# Side-chain changes in a nanobody designed against TipA

The starting design is a 117-residue nanobody (VHH) modelled against TipA, an HTH-type transcriptional activator from Actinomycetes. All structures and binding outcomes described here are computational predictions, and none has been measured.

Target sequence: MENKPMRIGQVAERTELSIKTIRHYDDVGLVTPSERSGGGFRLYTESDVERLLVIRRMKPLGFTLDEMKQLLESLSILADDAADPLSRTTATEFISACHTRAEDSCNHLRKQLAYAEELTAVLAAPISAEFPAQLRP

Starting nanobody: QVQLVESGGGLVQAGDSLRLSCAASGRSVIILTLGWFRQAPGKERERVASIITFSDKTDYADSVKGRFTISRDNAKRTLYLQMNTLKPEDTAVYYCAAKDLSGRWYWGQGTQVTVSS

Computed backbone of the complex, before any changes:
Amino acid sequence: MENKPMRIGQVAERTELSIKTIRHYDDVGLVTPSERSGGGFRLYTESDVERLLVIRRMKPLGFTLDEMKQLLESLSILADDAADPLSRTTATEFISACHTRAEDSCNHLRKQLAYAEELTAVLAAPISAEFPAQLRP
Amino acid sequence: QVQLVESGGGLVQAGDSLRLSCAASGRSVIILTLGWFRQAPGKERERVASIITFSDKTDYADSVKGRFTISRDNAKRTLYLQMNTLKPEDTAVYYCAAKDLSGRWYWGQGTQVTVSS
């Protein structure tokens, strides 16, 4: 195992998250660093970074902190060959629901992007440009 | 789809060390487990070592405990197997493997390790 613990600054670079955000996720128990140094500094592992990268993708799609926490737990259950069948079924059902929700959120974001691009095109037109009939209802 | 490519195999003498590398590309799925497997002639493929991606928990076959170490560097998208104190019984084709969320395993092409006595 490449066992090089990372301080929060390196984690921020790896995840493209702010240090404040990473601290916040620790404070609320969403992603807690696996270790602490002798001086009390947060030390993160590769698995901690993997978990943060999942969270980074979920936040823009509107998932709550509790939903993100439950997804990480569900992934851990599915990785565990010894997990009981009921726990695996519950984890699979939750992940399926997350997938549906994420697809819906992606569709919404695509519509918002399209509206933003329409406005951007209108704003690039000359001042004497025609009425914005090109905007979609 | 995950594409896996092993390297680092070769011919060595008993007692020698080798380090295998596995380069991963095209990761479009969630990978739960990374591992090394081996297959000797006439035998079934067996797990040598594995690591759970979200916890760093490792597991080893009894025959390699204390001699082999699995590790990874996700920034380089690379999985490693350090093999120390090699024995003729370790002679096999070694495969890098990844298990996705559905339980499907993806495999590399394999690299030959031959340990002469």

Residues are numbered sequentially along each chain, without an antibody numbering scheme. In the nanobody's CDR2, F54 lies against the helical target residues E50, R51, V54 and L75 and makes a backbone hydrogen bond with R51. Nearby, the binder's D56 hydrogen-bonds to target T45 and S47, and its I52 rests on target A79.

From CDR1, L32 packs against target L78 and A79. From CDR3, L101 meets target I95, and K99 forms a salt bridge with D81 in a target loop. The framework also takes part: N74 contacts target E46 and hydrogen-bonds to target E50, while D73 touches target E2 and lies near the like charge of E46.

Each mutant is made from, and compared with, the best design so far, called the parent. Its changes are kept only if it ranks higher.

## 1. S28T+K99F

The S28T+K99F mutant ranks lower than the starting design, and no reliable pose is predicted for it. S28 in CDR1 has no stable contact with the target, whereas K99 pairs with target D81. Phenylalanine cannot form that salt bridge, which is a plausible cause, although the two changes are not tested separately.

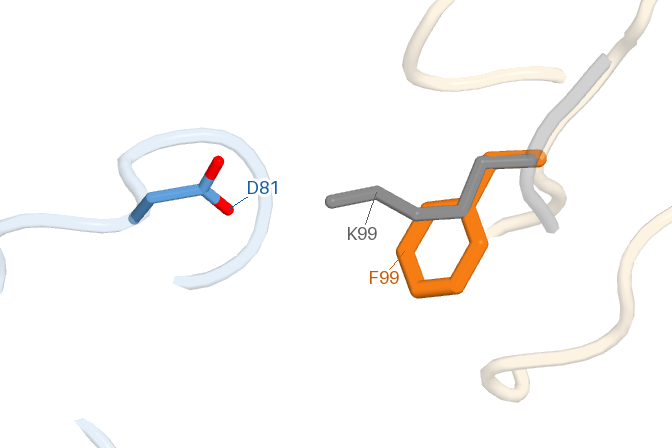
K99F near target D81, with the mutant overlaid on the parent's pose; the old side chain is gray, the new one orange and target residues blue. Throughout, dashed lines are the polar contacts of just the one model drawn; the text counts only contacts that most of the models share.

## 2. S55A

S55A underperforms the parent in silico. The CDR2 serine only grazes target S47, yet removing its hydroxyl leaves the complex without a dependable model. So light a contact does not explain the result.

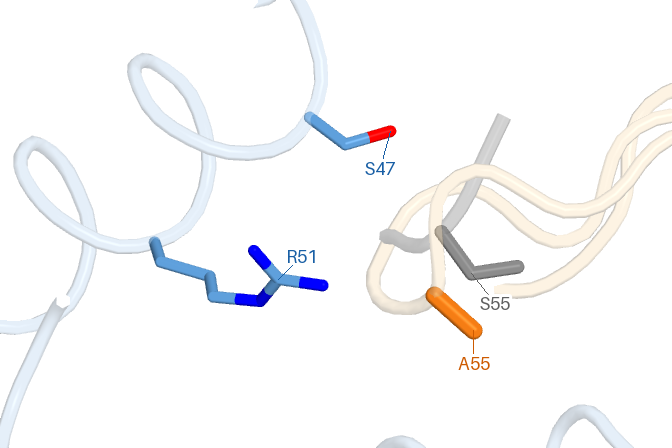
S55A beside target S47 and R51.

## 3. T33K

With T33K, the design ranks far higher. The short CDR1 threonine hardly reaches target A79, but lysine extends to target D81 and forms a salt bridge. That acidic loop residue now pairs with both K33 and K99 of the binder, and the added charge complementarity probably accounts for the gain.

Elsewhere, the binder's T53 settles against target E50, and its D73 leaves target E2. This mutant becomes the parent.

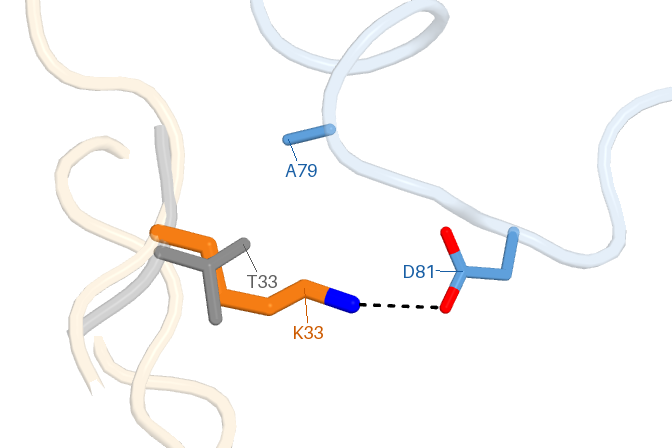
T33K with target A79 and D81.

## 4. F54H+D56I

F54H+D56I ranks far below the parent and yields no trustworthy pose. Histidine is smaller and more polar than the phenylalanine that covers target V54 and L75. Isoleucine cannot make the side-chain hydrogen bonds that aspartate offers to target T45 and S47. Either change could be responsible, since both alter well-engaged CDR2 residues.

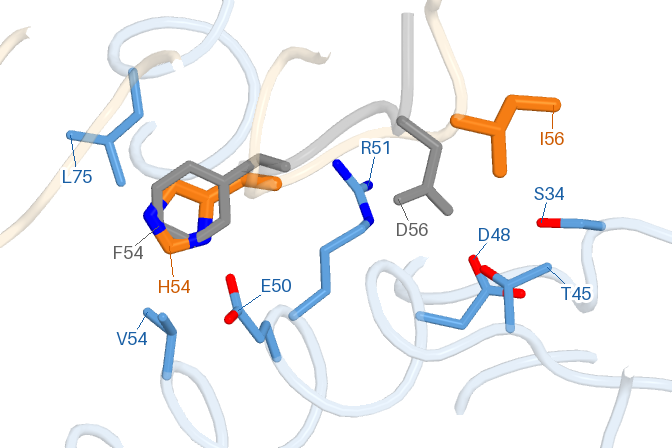
F54H+D56I among target residues including T45, E50, R51, V54 and L75.

## 5. I52L+F54M

In silico, I52L+F54M underperforms. Leucine at binder position 52 still rests on target A79. Methionine at 54 keeps the contacts with target E50, R51 and V54, including the backbone hydrogen bond, but no longer reaches target L75.

The binder's L32 also loses target L78, and its K99 loses the bridge to target D81, while framework R72 gains a salt bridge with target E50. A slim, flexible chain may fill the site less well than an aromatic ring, though a contribution from I52L cannot be excluded.

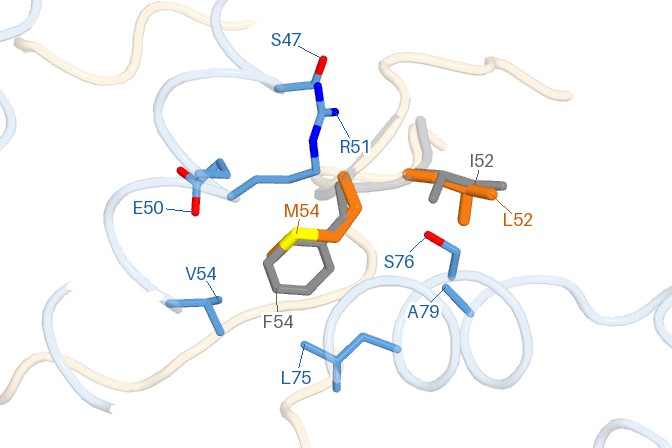
I52L+F54M with target residues including E50, R51, V54, L75 and A79.

## 6. L32M

The single change L32M ranks far lower. In the parent, this CDR1 leucine packs against L78 and A79 on a target helix, and with methionine the nanobody cannot be placed with confidence. Both residues are nonpolar, so the result suggests that leucine's compact, branched shape matters as well as its hydrophobicity.

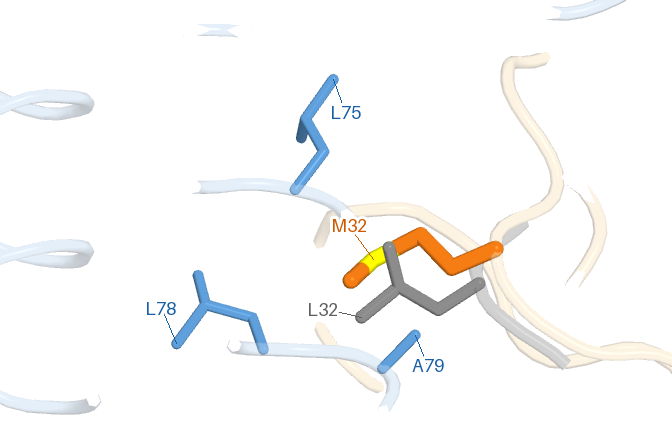
L32M next to target L75, L78 and A79.

## 7. I30R+L101F

The I30R+L101F mutant underperforms by a wide margin in silico, with no reliable pose. I30 in CDR1 only brushes target L75, while L101 in CDR3 packs against target I95. Arginine brings a charge toward a nonpolar surface, and phenylalanine adds a rigid ring where leucine was accommodated. Either could disturb the fit, and their effects cannot be separated here.

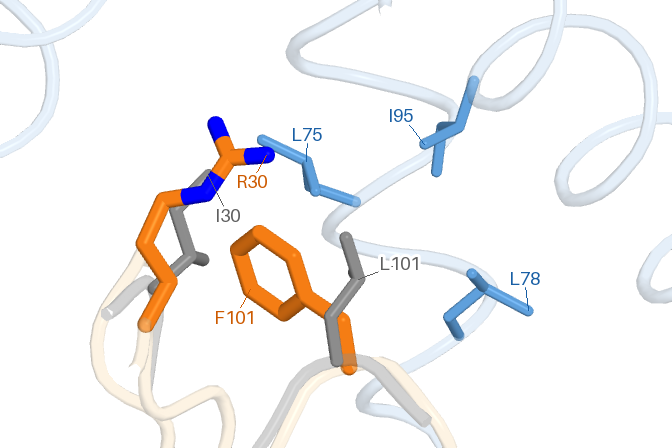
I30R+L101F near target L75, L78 and I95.

## 8. T53P+S55A

Combining T53P+S55A gives a design that ranks lower. Proline keeps threonine's contact with target E50 and adds a backbone hydrogen bond with target S47. The binder's A55, like the serine before it, only skims S47.

In the framework, R19 gains a salt bridge with target E2 and R72 meets target E46, but D56 in CDR2 moves close to the like charge of target D48. That repulsion may offset the new contacts. S55A also ranked lower by itself in an earlier parent, so proline cannot be singled out as the cause.

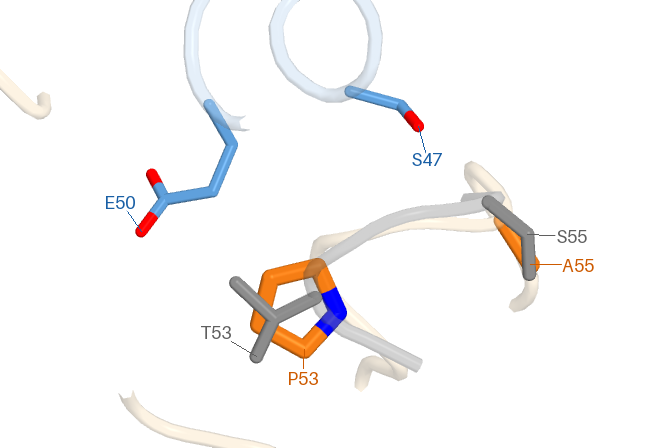
T53P+S55A beside target S47 and E50.

## 9. D56R

D56R ranks below the parent. Aspartate hydrogen-bonds to T45 on a target strand and to the adjacent helical S47, including its backbone. The much longer arginine gives up these bonds, lying instead along target S34 and T45 and forming a salt bridge with target E35.

Neither that bridge nor a new hydrogen bond from the binder's N74 to target E46 makes up the difference. The site appears to suit a short hydrogen-bond acceptor better than a long cation.

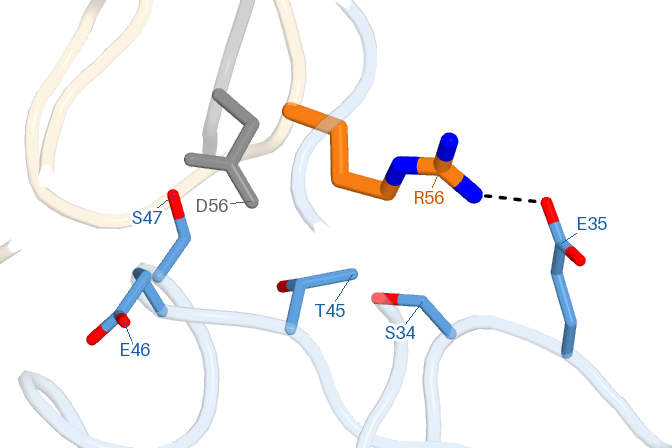
D56R with target S34, E35, T45, E46 and S47.

## 10. K33L

When the parent receives K33L, it ranks far lower, and its placement on the target becomes uncertain. Leucine retains a hydrocarbon chain but lacks the charged amine that pairs with target D81. This supports the inference that the benefit of lysine comes from its charge.

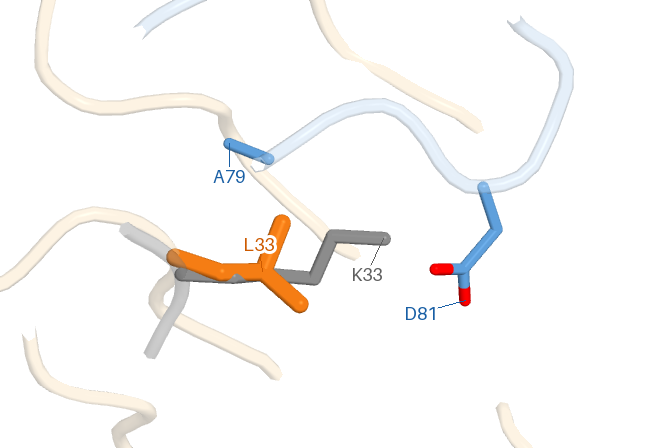
K33L near target A79 and D81.

## 11. K33Y

K33Y strongly underperforms in silico and has no credible pose. Tyrosine can donate a hydrogen bond, but it is neutral and rigid and cannot replace the salt bridge with target D81. Among threonine, leucine, tyrosine and lysine at this binder position, the predictions clearly favor the only positively charged one.

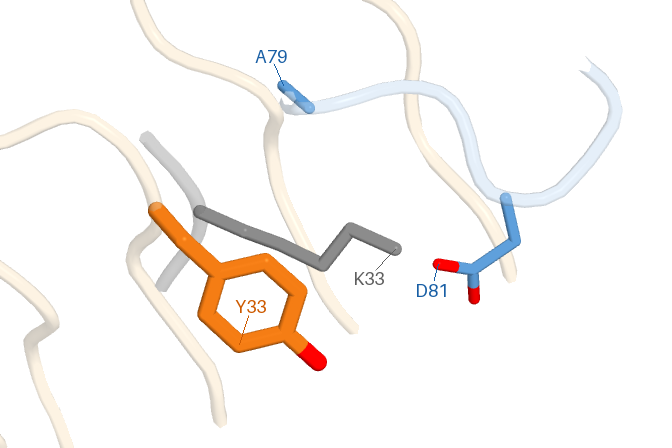
K33Y near target A79 and D81.

## 12. L32F

The L32F mutant ranks far beneath the parent. Leucine's packing against target L78 and A79 gives way to a complex that cannot be reliably modelled. A broad ring may be too bulky for this spot. Together with L32M, the result points to a requirement for a particular shape that other large hydrophobic residues do not readily meet.

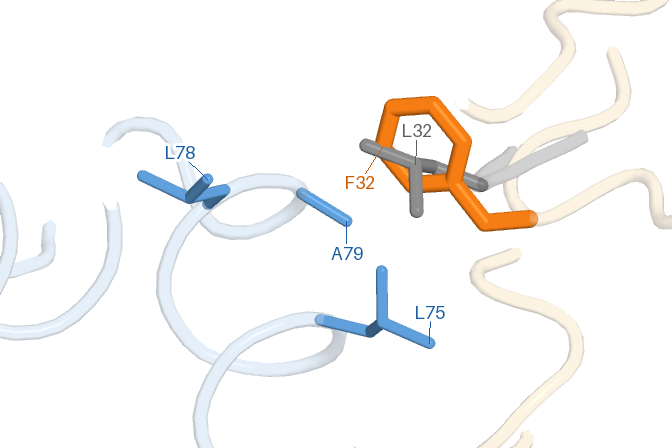
L32F next to target L75, L78 and A79.

## 13. T53V+L101G

T53V+L101G underperforms its parent in silico. Valine, close to threonine in shape but without the hydroxyl, still lies against target E50. Glycine removes the CDR3 side chain that covered target I95, leaving only a faint contact with target L78.

The binder's K33 gains a hydrogen bond to the backbone of target A79, but its K99 separates from target D81. The loss of nonpolar packing and of this salt bridge could explain the decline, although valine's share is unknown.

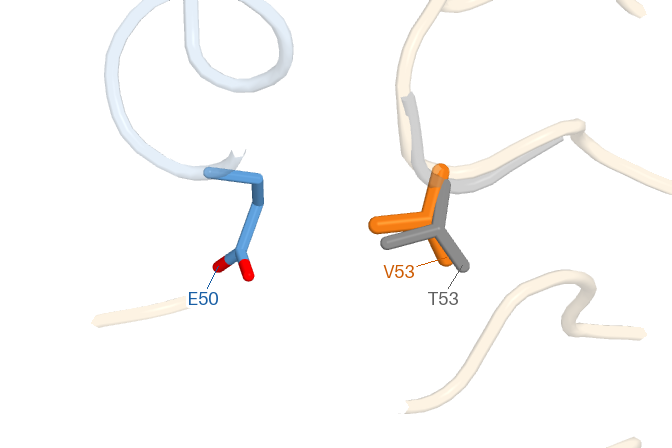
T53V beside target E50.

## 14. T53D

On its own, T53D ranks lower. Aspartate still touches target E50, as threonine does, but now sets one negative charge beside another.

The binder's D56 loses its hydrogen bond to the backbone of target S47, and its K99 loses the bridge to target D81, while framework R72 gains contact with target E46. Repulsion from E50 plausibly shifts the nanobody enough to disturb these other interactions.

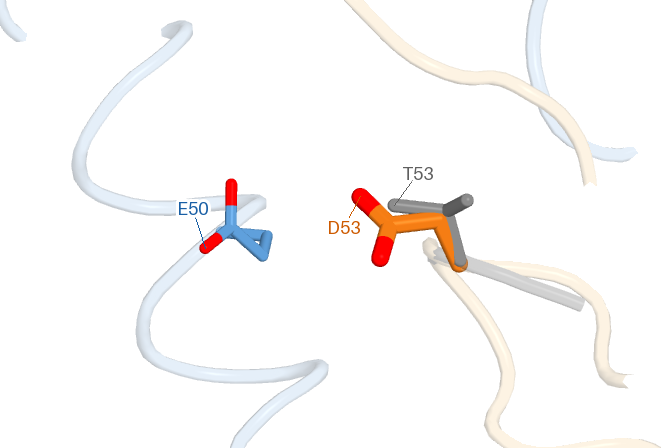
T53D beside target E50.

## 15. D56N

The parent outperforms D56N in silico. Asparagine is nearly the size of aspartate and keeps a hydrogen bond to target S47, but the bonds to target T45 and the S47 backbone disappear, as does the packing on S47.

New hydrogen bonds from framework R72 to target S47 and from framework N74 to target E46 do not compensate. Size alone thus seems insufficient, and the carboxylate, with both oxygens able to accept hydrogen bonds, is probably what suits this site.

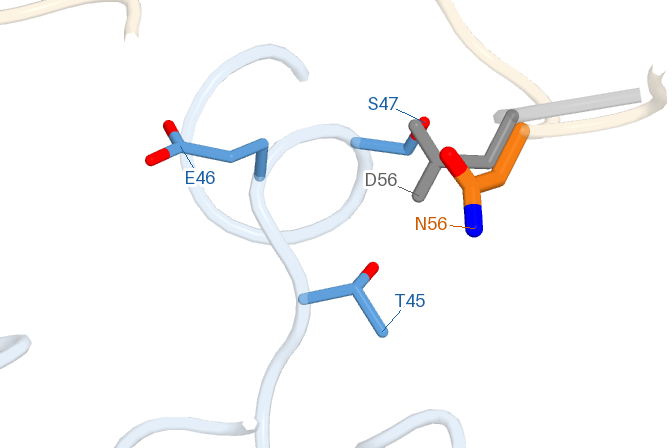
D56N with target T45, E46 and S47.

## 16. T53H

T53H ranks higher than the parent. Threonine only packs against target E50, whereas histidine both packs against it and forms a hydrogen bond with it. Framework N74 also gains a backbone hydrogen bond with target E46.

A ring that can donate a hydrogen bond is a reasonable partner for glutamate, consistent with the opposite outcome for aspartate at this position. The mutant, carrying T33K+T53H, becomes the parent.

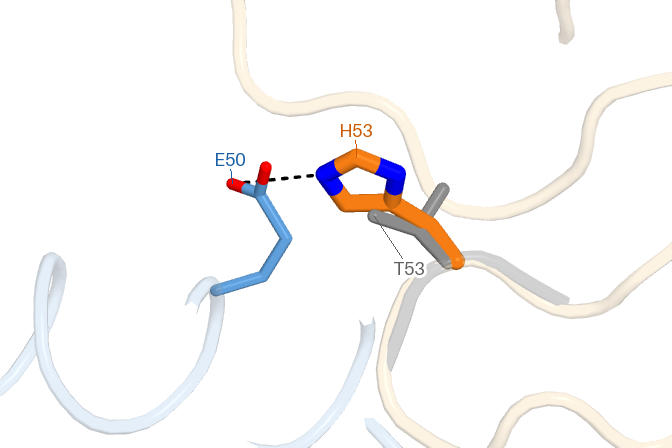
T53H beside target E50.

## 17. F54W+D56Q

With F54W+D56Q, the design ranks far lower and no dependable pose emerges. Tryptophan is aromatic but may be too large for the space that phenylalanine occupies against target E50, R51, V54 and L75. Glutamine is longer than aspartate and lacks its charge, so it may miss the hydrogen bonds to target T45 and S47. The mutant does not show which change matters more.

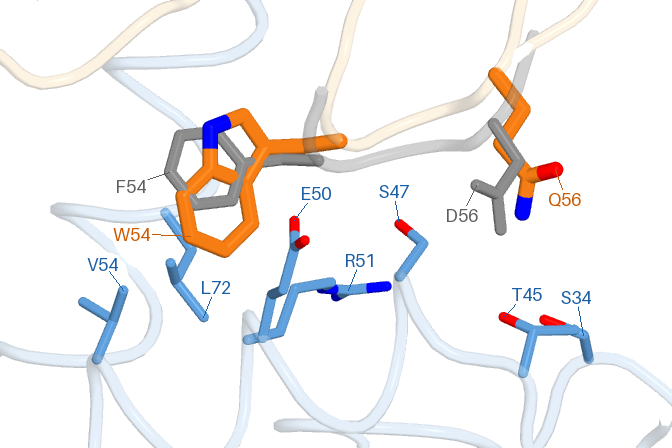
F54W+D56Q among target residues including T45, S47, E50, R51 and V54.

## 18. I52K+G103Q

The I52K+G103Q mutant outperforms the parent in silico. In this parent, I52 has only marginal contact with target A79, and lysine packs against it more fully. The lysine makes no salt bridge, despite the nearby target D80.

In CDR3, G103 has no stable target contact, while glutamine reaches the backbone of target L78 and hydrogen-bonds to it. The binder's L32 also extends its packing to target L75. The gain may come from a closer fit along this helix, but it cannot be assigned to either change alone, and both are kept.

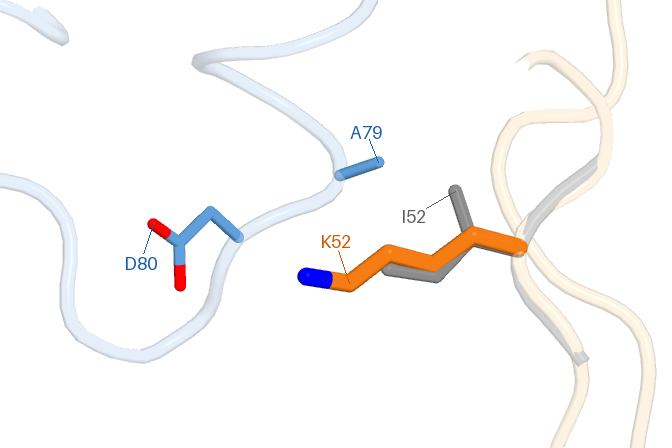
I52K near target A79 and D80.

## The resulting design

The best design overall carries T33K+I52K+T53H+G103Q. It ranks far higher than the starting design, and its interface is predicted with confidence.

Final nanobody: QVQLVESGGGLVQAGDSLRLSCAASGRSVIILKLGWFRQAPGKERERVASIKHFSDKTDYADSVKGRFTISRDNAKRTLYLQMNTLKPEDTAVYYCAAKDLSQRWYWGQGTQVTVSS

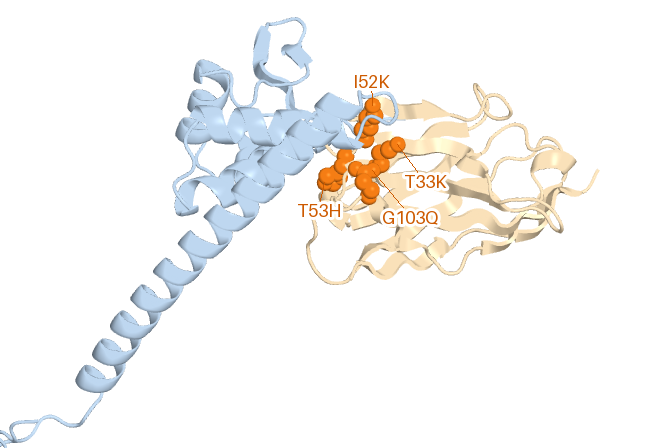
The whole final complex, with the target in pale blue, the binder in pale orange and the side chains that differ from the start as orange spheres.

## What the predictions favor against TipA

The predictions favor closely fitted nonpolar side chains on the target's helices. Leucine at binder position 32 covers target L75, L78 and A79, and neither methionine nor phenylalanine substitutes for it. The binder's F54, against target E50, R51, V54 and L75, and its L101, against target I95, also appear worth keeping, although each was changed only alongside another residue.

Around this packing, the models favor specific polar partners. Target D81 is best served by lysine at binder position 33, with K99 alongside. Target E50 suits a hydrogen-bond donor, histidine, at binder position 53 and also bonds to framework N74. Target T45 and S47 suit the short carboxylate of the binder's D56. K52 against target A79 and Q103 at the backbone of target L78 are supported as a pair.

The changes to avoid, on these predictions, are a neutral residue at binder position 33, an acid facing target E50, altered shape at 32, and replacement of D56, even by asparagine. The lightly engaged S55 is also best left in place. A new salt bridge or hydrogen bond is not enough by itself, since several mutants gain one while losing established contacts and rank lower.